Researcher: The surface this binder covers is mostly helical, a hydrophobic patch bordered by charged side chains, on a bacterial CBS domain-containing protein. The design is an 88-residue minibinder.

Target: MTIAAILGRKGADTIAIAPDTPLRDAIALLAEHRIGAVPVVDGVVVRGIFSERDVVRLLADGDAAQLLATAIGDLMTREPLTVTRDDSVLAALSLMTHRRIRHLPVVEGGALIGIVSIGDLVKYRIDRIEADAAAMRDYIQQT

Starting binder: MEVSKFFGRFAITFRETKEGLEVVGVKKVSPEEWRREARKAARDWLRLARKEKDPEKRRRYLREARFLLRALRAGLTGPDRDSLFEED

The predicted pose of the binder on its target:
């Protein structure tokens, strides 16, 4: 099973922000869309990723008023690990677990095409197991 | 209208505008303050849900209240939203 299957289930639109976006606007976007992370892109090229965990970390260490005005490009996690649509879900889960990351941008030909969370991959895995169990029950009952 | 959401122990207050949410305040809260503020926020979400006629918005407001109430029942203070499992 591949990342392509996860993207197909999540829908087409990916929310991303530009590096010159102020932190206050990134926070509002995370809250409004109820998402845990957002890719930071220059055009379609991934420059970084920014998450709710980053908000907590930054506010714990700094002056909130100054931070809220700061461009996200100066605050984000740079050069995030990425995956492609052809990568396996299990490999992506292993990468997330070993590197302690919760979100991976999906890139194709150097361009952002989506984002997946550890929750997305776990939910897909569980849904797949349940579908296979249901199909097996239906096959047995045909006899 | 102002609403508050929690990012860990930070209560972030937003003003709703026609263009979306705007950050208007950030406050760090102690564990005891978190529990008090979370109870207040849960009540506020429930009040909003009672007045809301759009079923999708009402469900969203109830889900926010439910997250806070579950965290309070578990004895948590400032949980990461990703660390709690929510049921529909």
């Amino acid at each position: 099973m591949t990342i392509a299957a996860i993207l197909g289930r999540k829908g087409a639109d990916t929310i991303a922000i530009a590096p010159d976006t102020p932190l206050r606007d990134a926070i509002a976007l995370l809250a409004e869309h109820r998402i845990g992370a957002v890719p930071v892109v220059d055009g379609v090229v991934v420059r970084g990723i920014f998450s709710e965990r980053d908000v907590v970390r930054l506010l714990a260490d700094g002056d909130a008023a100054q931070l809220l005005a700061t461009a996200i490009g100066d605050l984000m996690t740079r050069e995030p690990l990425t995956v492609t649509r052809d990568d396996s879900v299990l490999a992506a889960l292993s990468l997330m677990t070993h590197r302690r990351i919760r979100h991976l941008p999906v890139v194709e030909g150097g361009a952002l095409i989506g984002i997946v969370s550890i929750g997305d991959l776990v939910k897909y895995r569980i849904d797949r197991i349940e579908a296979d169990a249901a199909a097996m029950r239906d096959y047995i009952q045909q006899t | 209208m102002e609403v508050s959401k929690f990012f860990g122990r930070f209560a972030i207050t937003f003003r709703e505008t026609k263009e979306g949410l705007e950050v208007v305040g950030v406050k760090k809260v102690s564990p005891e303050e978190w529990r008090r503020e979370a109870r207040k926020a849960a009540r506020d979400w429930l009040r909003l849900a009672r007045k809301e006629k759009d079923p999708e918005k009402r469900r969203r407001y109830l889900r926010e209240a439910r997250f806070l109430l579950r965290a309070l029942r578990a004895g948590l203070t400032g949980p990461d939203r990703d660390s709690l499992f929510e049921e529909d």

Modeller: The binder lays its strands across the patch, while its second helix and a loop reach the charged border. All structures and outcomes here are computed predictions, not measurements. Residues are the binder's unless assigned to the target, and the parent is the best design so far.

Researcher: What comes of tryptophan in place of Lys5 and leucine in place of Asp82?

Modeller: The pair is predicted to be very harmful. Lys5 rests on target Ala31 and hydrogen-bonds to its backbone, while Asp82 grazes target Arg102 and His103. The variant cannot be placed reliably, so its contacts are unknown and neither mutation can be singled out.

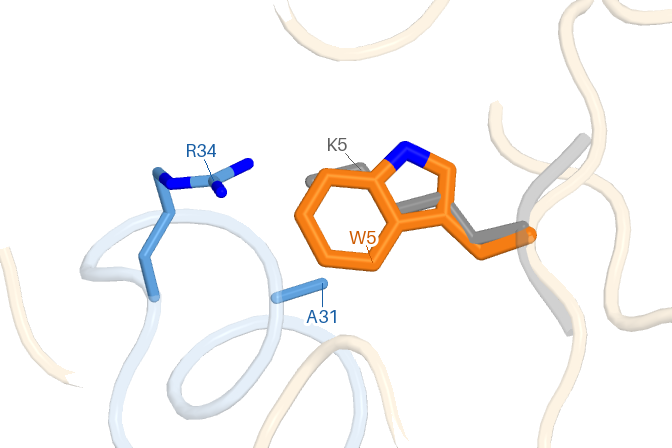
Tryptophan in place of Lys5 near target Ala31 and Arg34, with the old side chain gray, the new one orange and target residues blue. Only one of the repeated predictions is pictured each time, with dashes for its possible hydrogen bonds; only those that persist from model to model count as bonds in the text.

Researcher: And leucine in place of Phe7, isoleucine in place of Val26, glutamine in place of Glu64 and phenylalanine in place of Arg81?

Modeller: They are expected to hurt badly, leaving no dependable binding geometry. In the parent, Phe7 sits against target Ile27, Glu52 and Val55, Val26 meets target Leu59 and Ala64, and Arg81 brushes target Glu52. Altered packing may contribute, as may neutralizing Glu64, which forms a salt bridge with target Arg34.

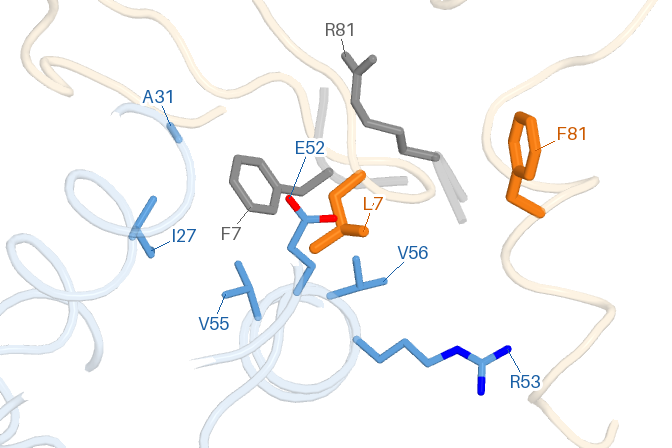
Leucine in place of Phe7 and phenylalanine in place of Arg81, overlaid on the parent's pose near target Ile27, Glu52 and Val55.

Researcher: How about glutamate in place of Phe7, leucine in place of Phe10, isoleucine in place of Phe14 and glutamine in place of Asp80?

Modeller: This trial is computed to be strongly unfavorable, and the binder's position becomes uncertain. Besides Phe7's ring, it removes those of Phe10, on target Val56, Leu59 and Ala60, and Phe14, on target Ile27, Ala28 and Ala31. Glutamine also lacks the charge for Asp80's salt bridges with target Arg53 and Arg102. Any of these losses could matter.

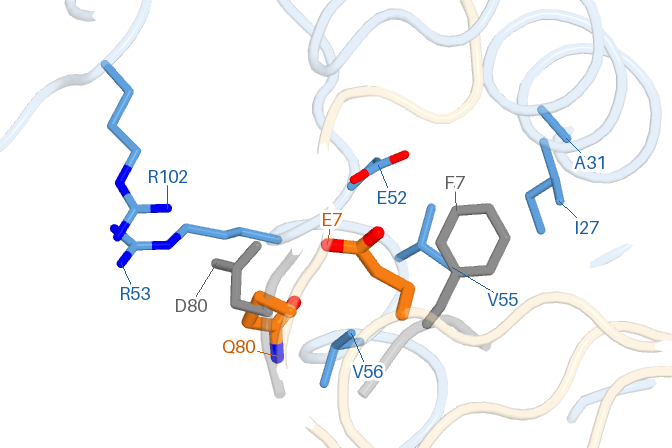
Glutamine in place of Asp80 and glutamate in place of Phe7, overlaid on the parent's pose near target Ile27, Arg53 and Arg102.

Researcher: What does glutamine in place of Lys5 do?

Modeller: It is predicted to be harmless but no better, so the parent stays. Glutamine keeps both the packing and the backbone hydrogen bond at target Ala31, suggesting that neither requires a positive charge.

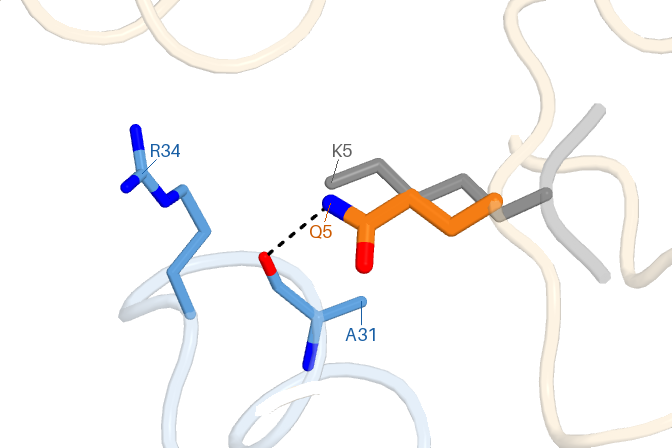
Glutamine in place of Lys5, beside target Ala31 and Arg34.

Researcher: Consider aspartate in place of Leu21, leucine in place of Val23, leucine in place of Arg60 and proline in place of Asp82.

Modeller: That set is expected to reduce affinity sharply, and no trustworthy complex emerges. Leu21 lies against target Ala31 and Glu32, and Val23 against target Arg24, Ile27 and Leu68; the other two make only glancing contact. Aspartate may repel target Glu32, but its effect is not isolated.

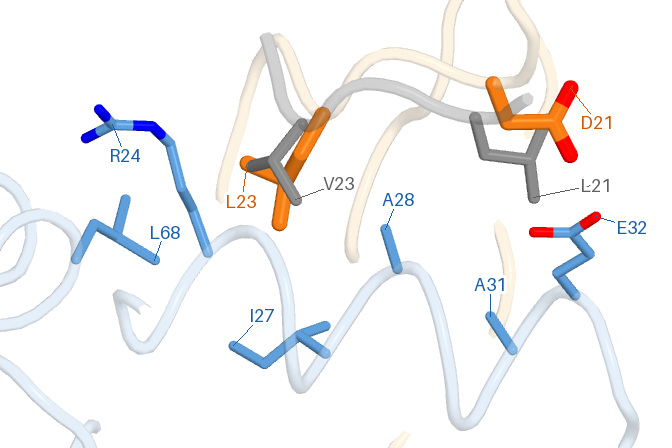
Leucine in place of Val23 and aspartate in place of Leu21, near target Ile27, Ala31 and Glu32.

Researcher: What about aspartate in place of Lys5 with leucine in place of Phe7?

Modeller: Together they are predicted to be very harmful, with no settled placement. Aspartate may be too short to reach target Ala31 as lysine and glutamine do, and leucine may cover target Ile27 and Val55 less fully than a ring.

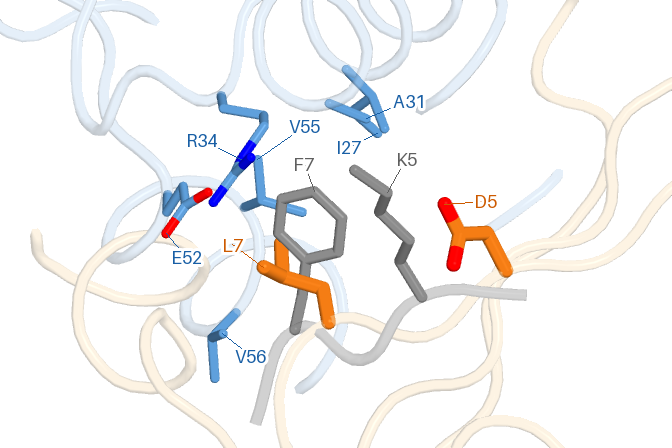
Leucine in place of Phe7 and aspartate in place of Lys5, overlaid on the parent's pose near target Ile27, Ala31 and Val55.

Researcher: And tyrosine in place of Gly8, glutamate in place of Val23, and glutamine in place of both Asp80 and Asp82?

Modeller: The combination is computed to be highly unfavorable, and its contacts cannot be trusted. Gly8 only skims target Val56 in the parent. Plausible costs include added bulk there, a charge beside target Ile27 and Leu68, and the loss of Asp80's salt bridges.

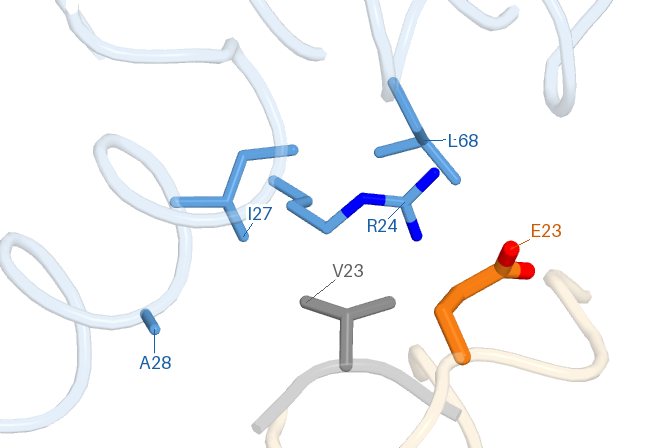
Glutamate in place of Val23, near target Arg24, Ile27 and Leu68.

Researcher: How does histidine in place of Phe7 fare alone?

Modeller: It is expected to hurt severely. The binder no longer docks convincingly. Histidine is aromatic but smaller and more polar, so the surface around target Ile27 and Val55 probably needs phenylalanine's hydrophobic bulk.

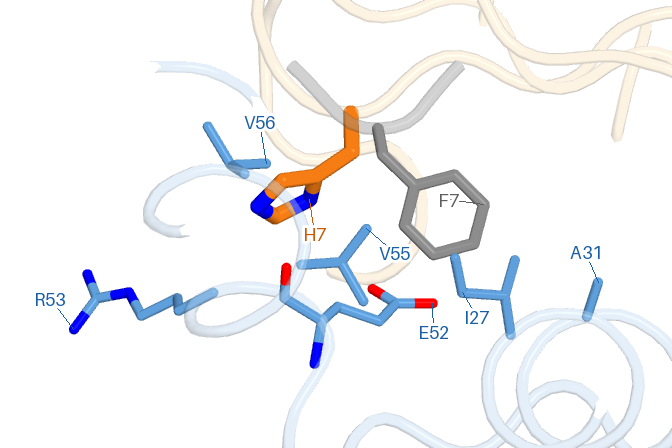
Histidine in place of Phe7, overlaid on the parent's pose near target Ile27, Glu52 and Val55.

Researcher: And tryptophan in place of Val23?

Modeller: This mutation is predicted to be harmful, though less so than the histidine. Its placement is uncertain too. Valine fits among target Arg24, Ile27 and Leu68, where an indole may lack room.

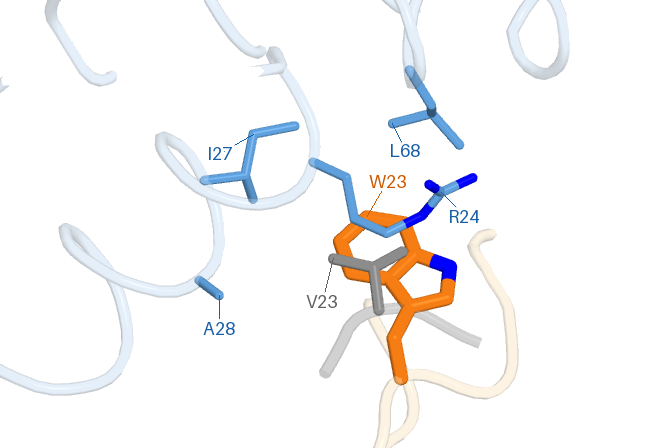
Tryptophan in place of Val23, near target Arg24, Ile27 and Leu68.

Researcher: What follows from alanine in place of Ser4?

Modeller: It is computed to be neutral and is not kept. Neither side chain makes lasting contact with the target.

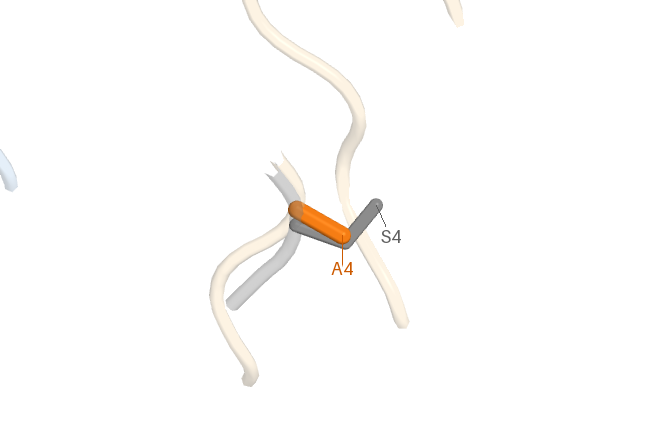
Alanine in place of Ser4, with no target residue close enough to draw.

Researcher: How about isoleucine in place of Phe10 and aspartate in place of Arg63?

Modeller: They are predicted to be harmless, without a gain, so the starting design remains the parent. Isoleucine holds on to target Leu59 but loses target Val56 and Ala60. Aspartate still touches target Arg34 and removes a like-charge pairing there. A packing loss and an electrostatic gain might cancel, or both might be small.

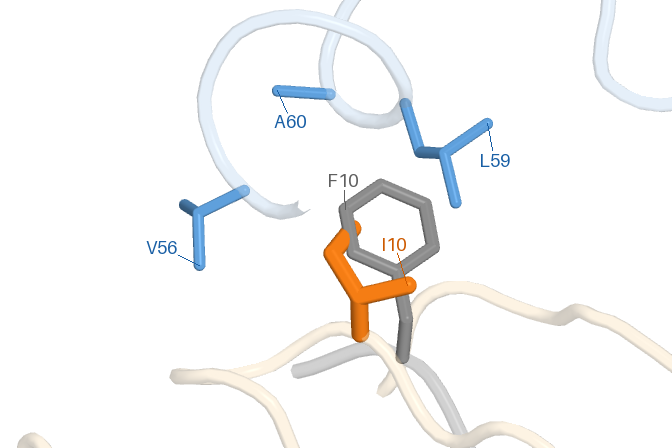
Isoleucine in place of Phe10, near target Val56, Leu59 and Ala60.

Researcher: What about valine in place of Ile12 and arginine in place of Lys57?

Modeller: These are expected to enhance affinity, and both enter the new parent. Valine eases off target Ile27, whereas Arg57 makes a salt bridge with target Glu32 that lysine did not. Arg60 gains a hydrogen bond to the backbone of that glutamate. Meanwhile, Lys5 trades its hydrogen bond for a salt bridge with target Glu52, and Asp80 loses its bridge to target Arg53. Engaging target Glu32 is a plausible benefit, though neither mutation appears alone.

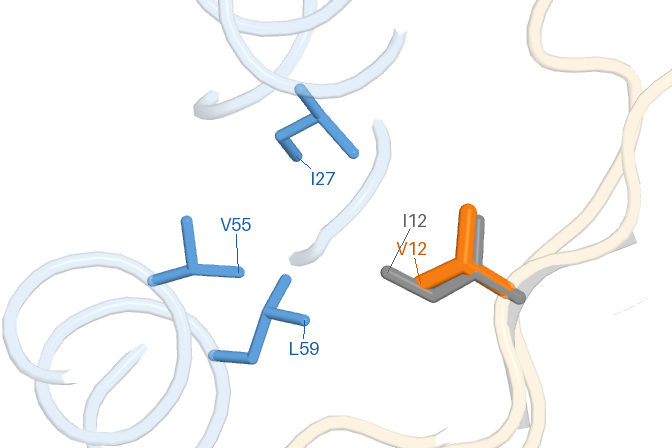
Valine in place of Ile12, near target Ile27, Val55 and Leu59.

Researcher: And glutamate in place of Leu21?

Modeller: That is computed to be strongly unfavorable, with no reliable pose. Leucine offers a nonpolar surface to target Ala31 and Glu32. Glutamate probably spoils that fit and brings two negative charges together.

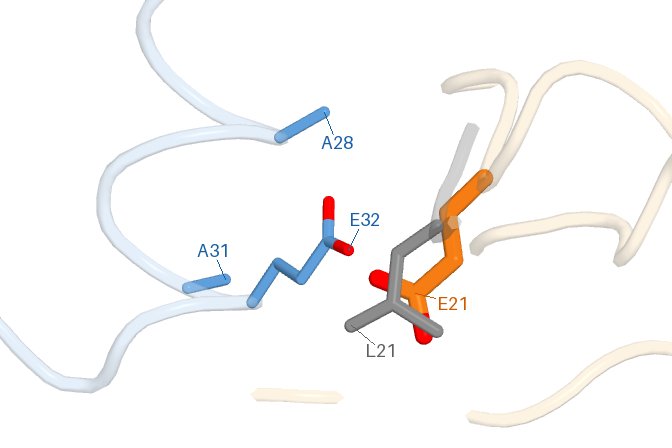
Glutamate in place of Leu21, near target Ala28, Ala31 and Glu32.

Researcher: Suppose glutamate in place of Leu21 comes with glycine in place of Lys5 and glutamate in place of both Asp82 and Asp88.

Modeller: The trial is expected to hurt greatly, again leaving the complex unresolved. Glycine cannot keep Lys5's salt bridge, and lengthening Asp82 may disturb its bridge to target Arg102 in this parent; Asp88 has no stable partner. The mutation at Leu21 could suffice to explain the result.

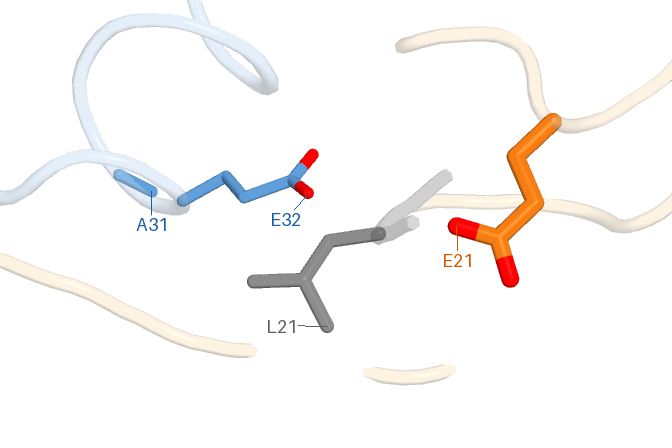
Glutamate in place of Leu21, overlaid on the parent's pose near target Ala31 and Glu32.

Researcher: What does isoleucine in place of Leu46 do?

Modeller: It is predicted to be helpful and is carried forward. This position in the first helix has no consistent target contact before or after, so the contacts offer no direct explanation. Elsewhere, Glu87 gains a hydrogen bond to target His103, and Asp88 a backbone hydrogen bond with target Arg34.

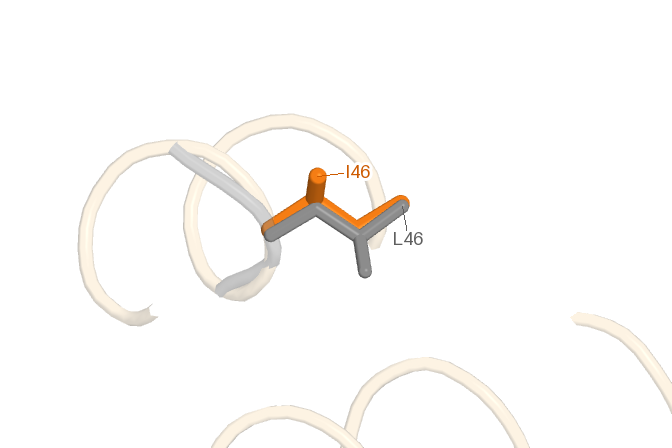
Isoleucine in place of Leu46, with no target residue close enough to draw.

Researcher: And glutamine in place of Lys5, lysine in place of Glu19, isoleucine in place of the binder's Glu52 and leucine in place of Phe85?

Modeller: The group is expected to help, and all four are kept. Gln5 gives up the bridge to target Glu52 and restores the hydrogen bond to target Ala31. Loop positions 19 and 52 have no steady partners. Phe85 leaned on target Val122, whereas leucine just brushes target Gly119 and Ile126. Asp80 gains bridges to target Arg53 and Arg102 as Asp82 loses its own. No single mutation can take the credit.

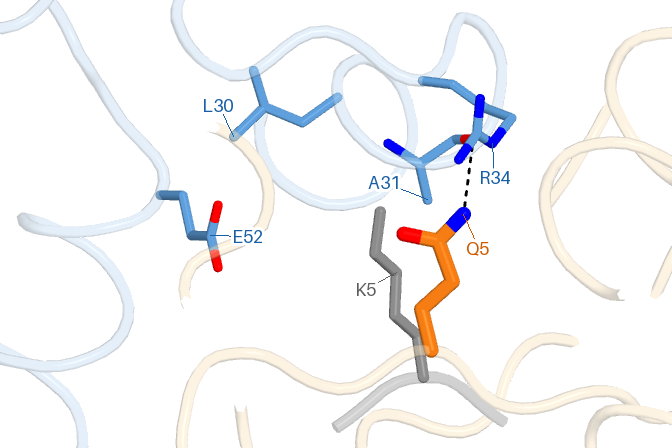
Glutamine in place of Lys5, near target Leu30, Ala31, Arg34 and Glu52.

Researcher: Which design is best overall?

Modeller: The one just described, which is predicted to be far better than the start and has a confidently modelled interface. It carries Gln5, Val12, Lys19, Ile46, Ile52, Arg57 and Leu85.

Final binder: MEVSQFFGRFAVTFRETKKGLEVVGVKKVSPEEWRREARKAARDWIRLARKIKDPERRRRYLREARFLLRALRAGLTGPDRDSLLEED

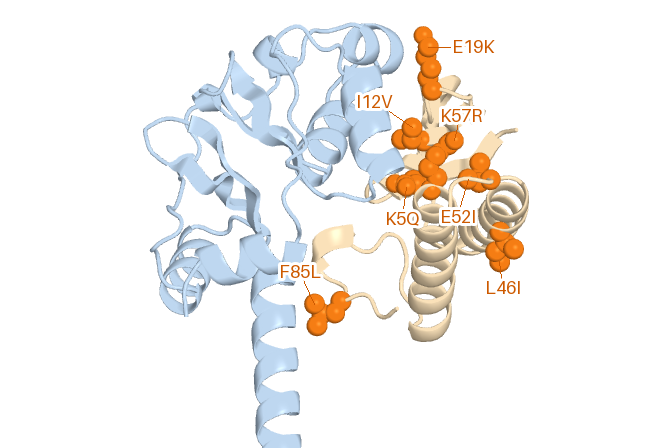
The final complex, with the target pale blue, the binder pale orange and side chains that differ from the start as orange spheres.

Researcher: What does this target want from a binder?

Modeller: The predictions favor hydrophobic strands over target Ile27, Ala31, Val55 and Leu59: phenylalanine at 7, leucine at 21 and a compact valine at 23, supported by Phe10, Phe14 and Val26. Position 10 accepts isoleucine, at least alongside Asp63, and position 5 suits glutamine or lysine.

Around the edge they favor complementary charges, with Arg57 and Arg60 at target Glu32, Glu64 and Glu86 at target Arg34, and Asp80 at target Arg53 and Arg102. The clearest things to avoid, each predicted to be harmful alone, are a polar ring at 7, an acid at 21 and a bulky aromatic at 23.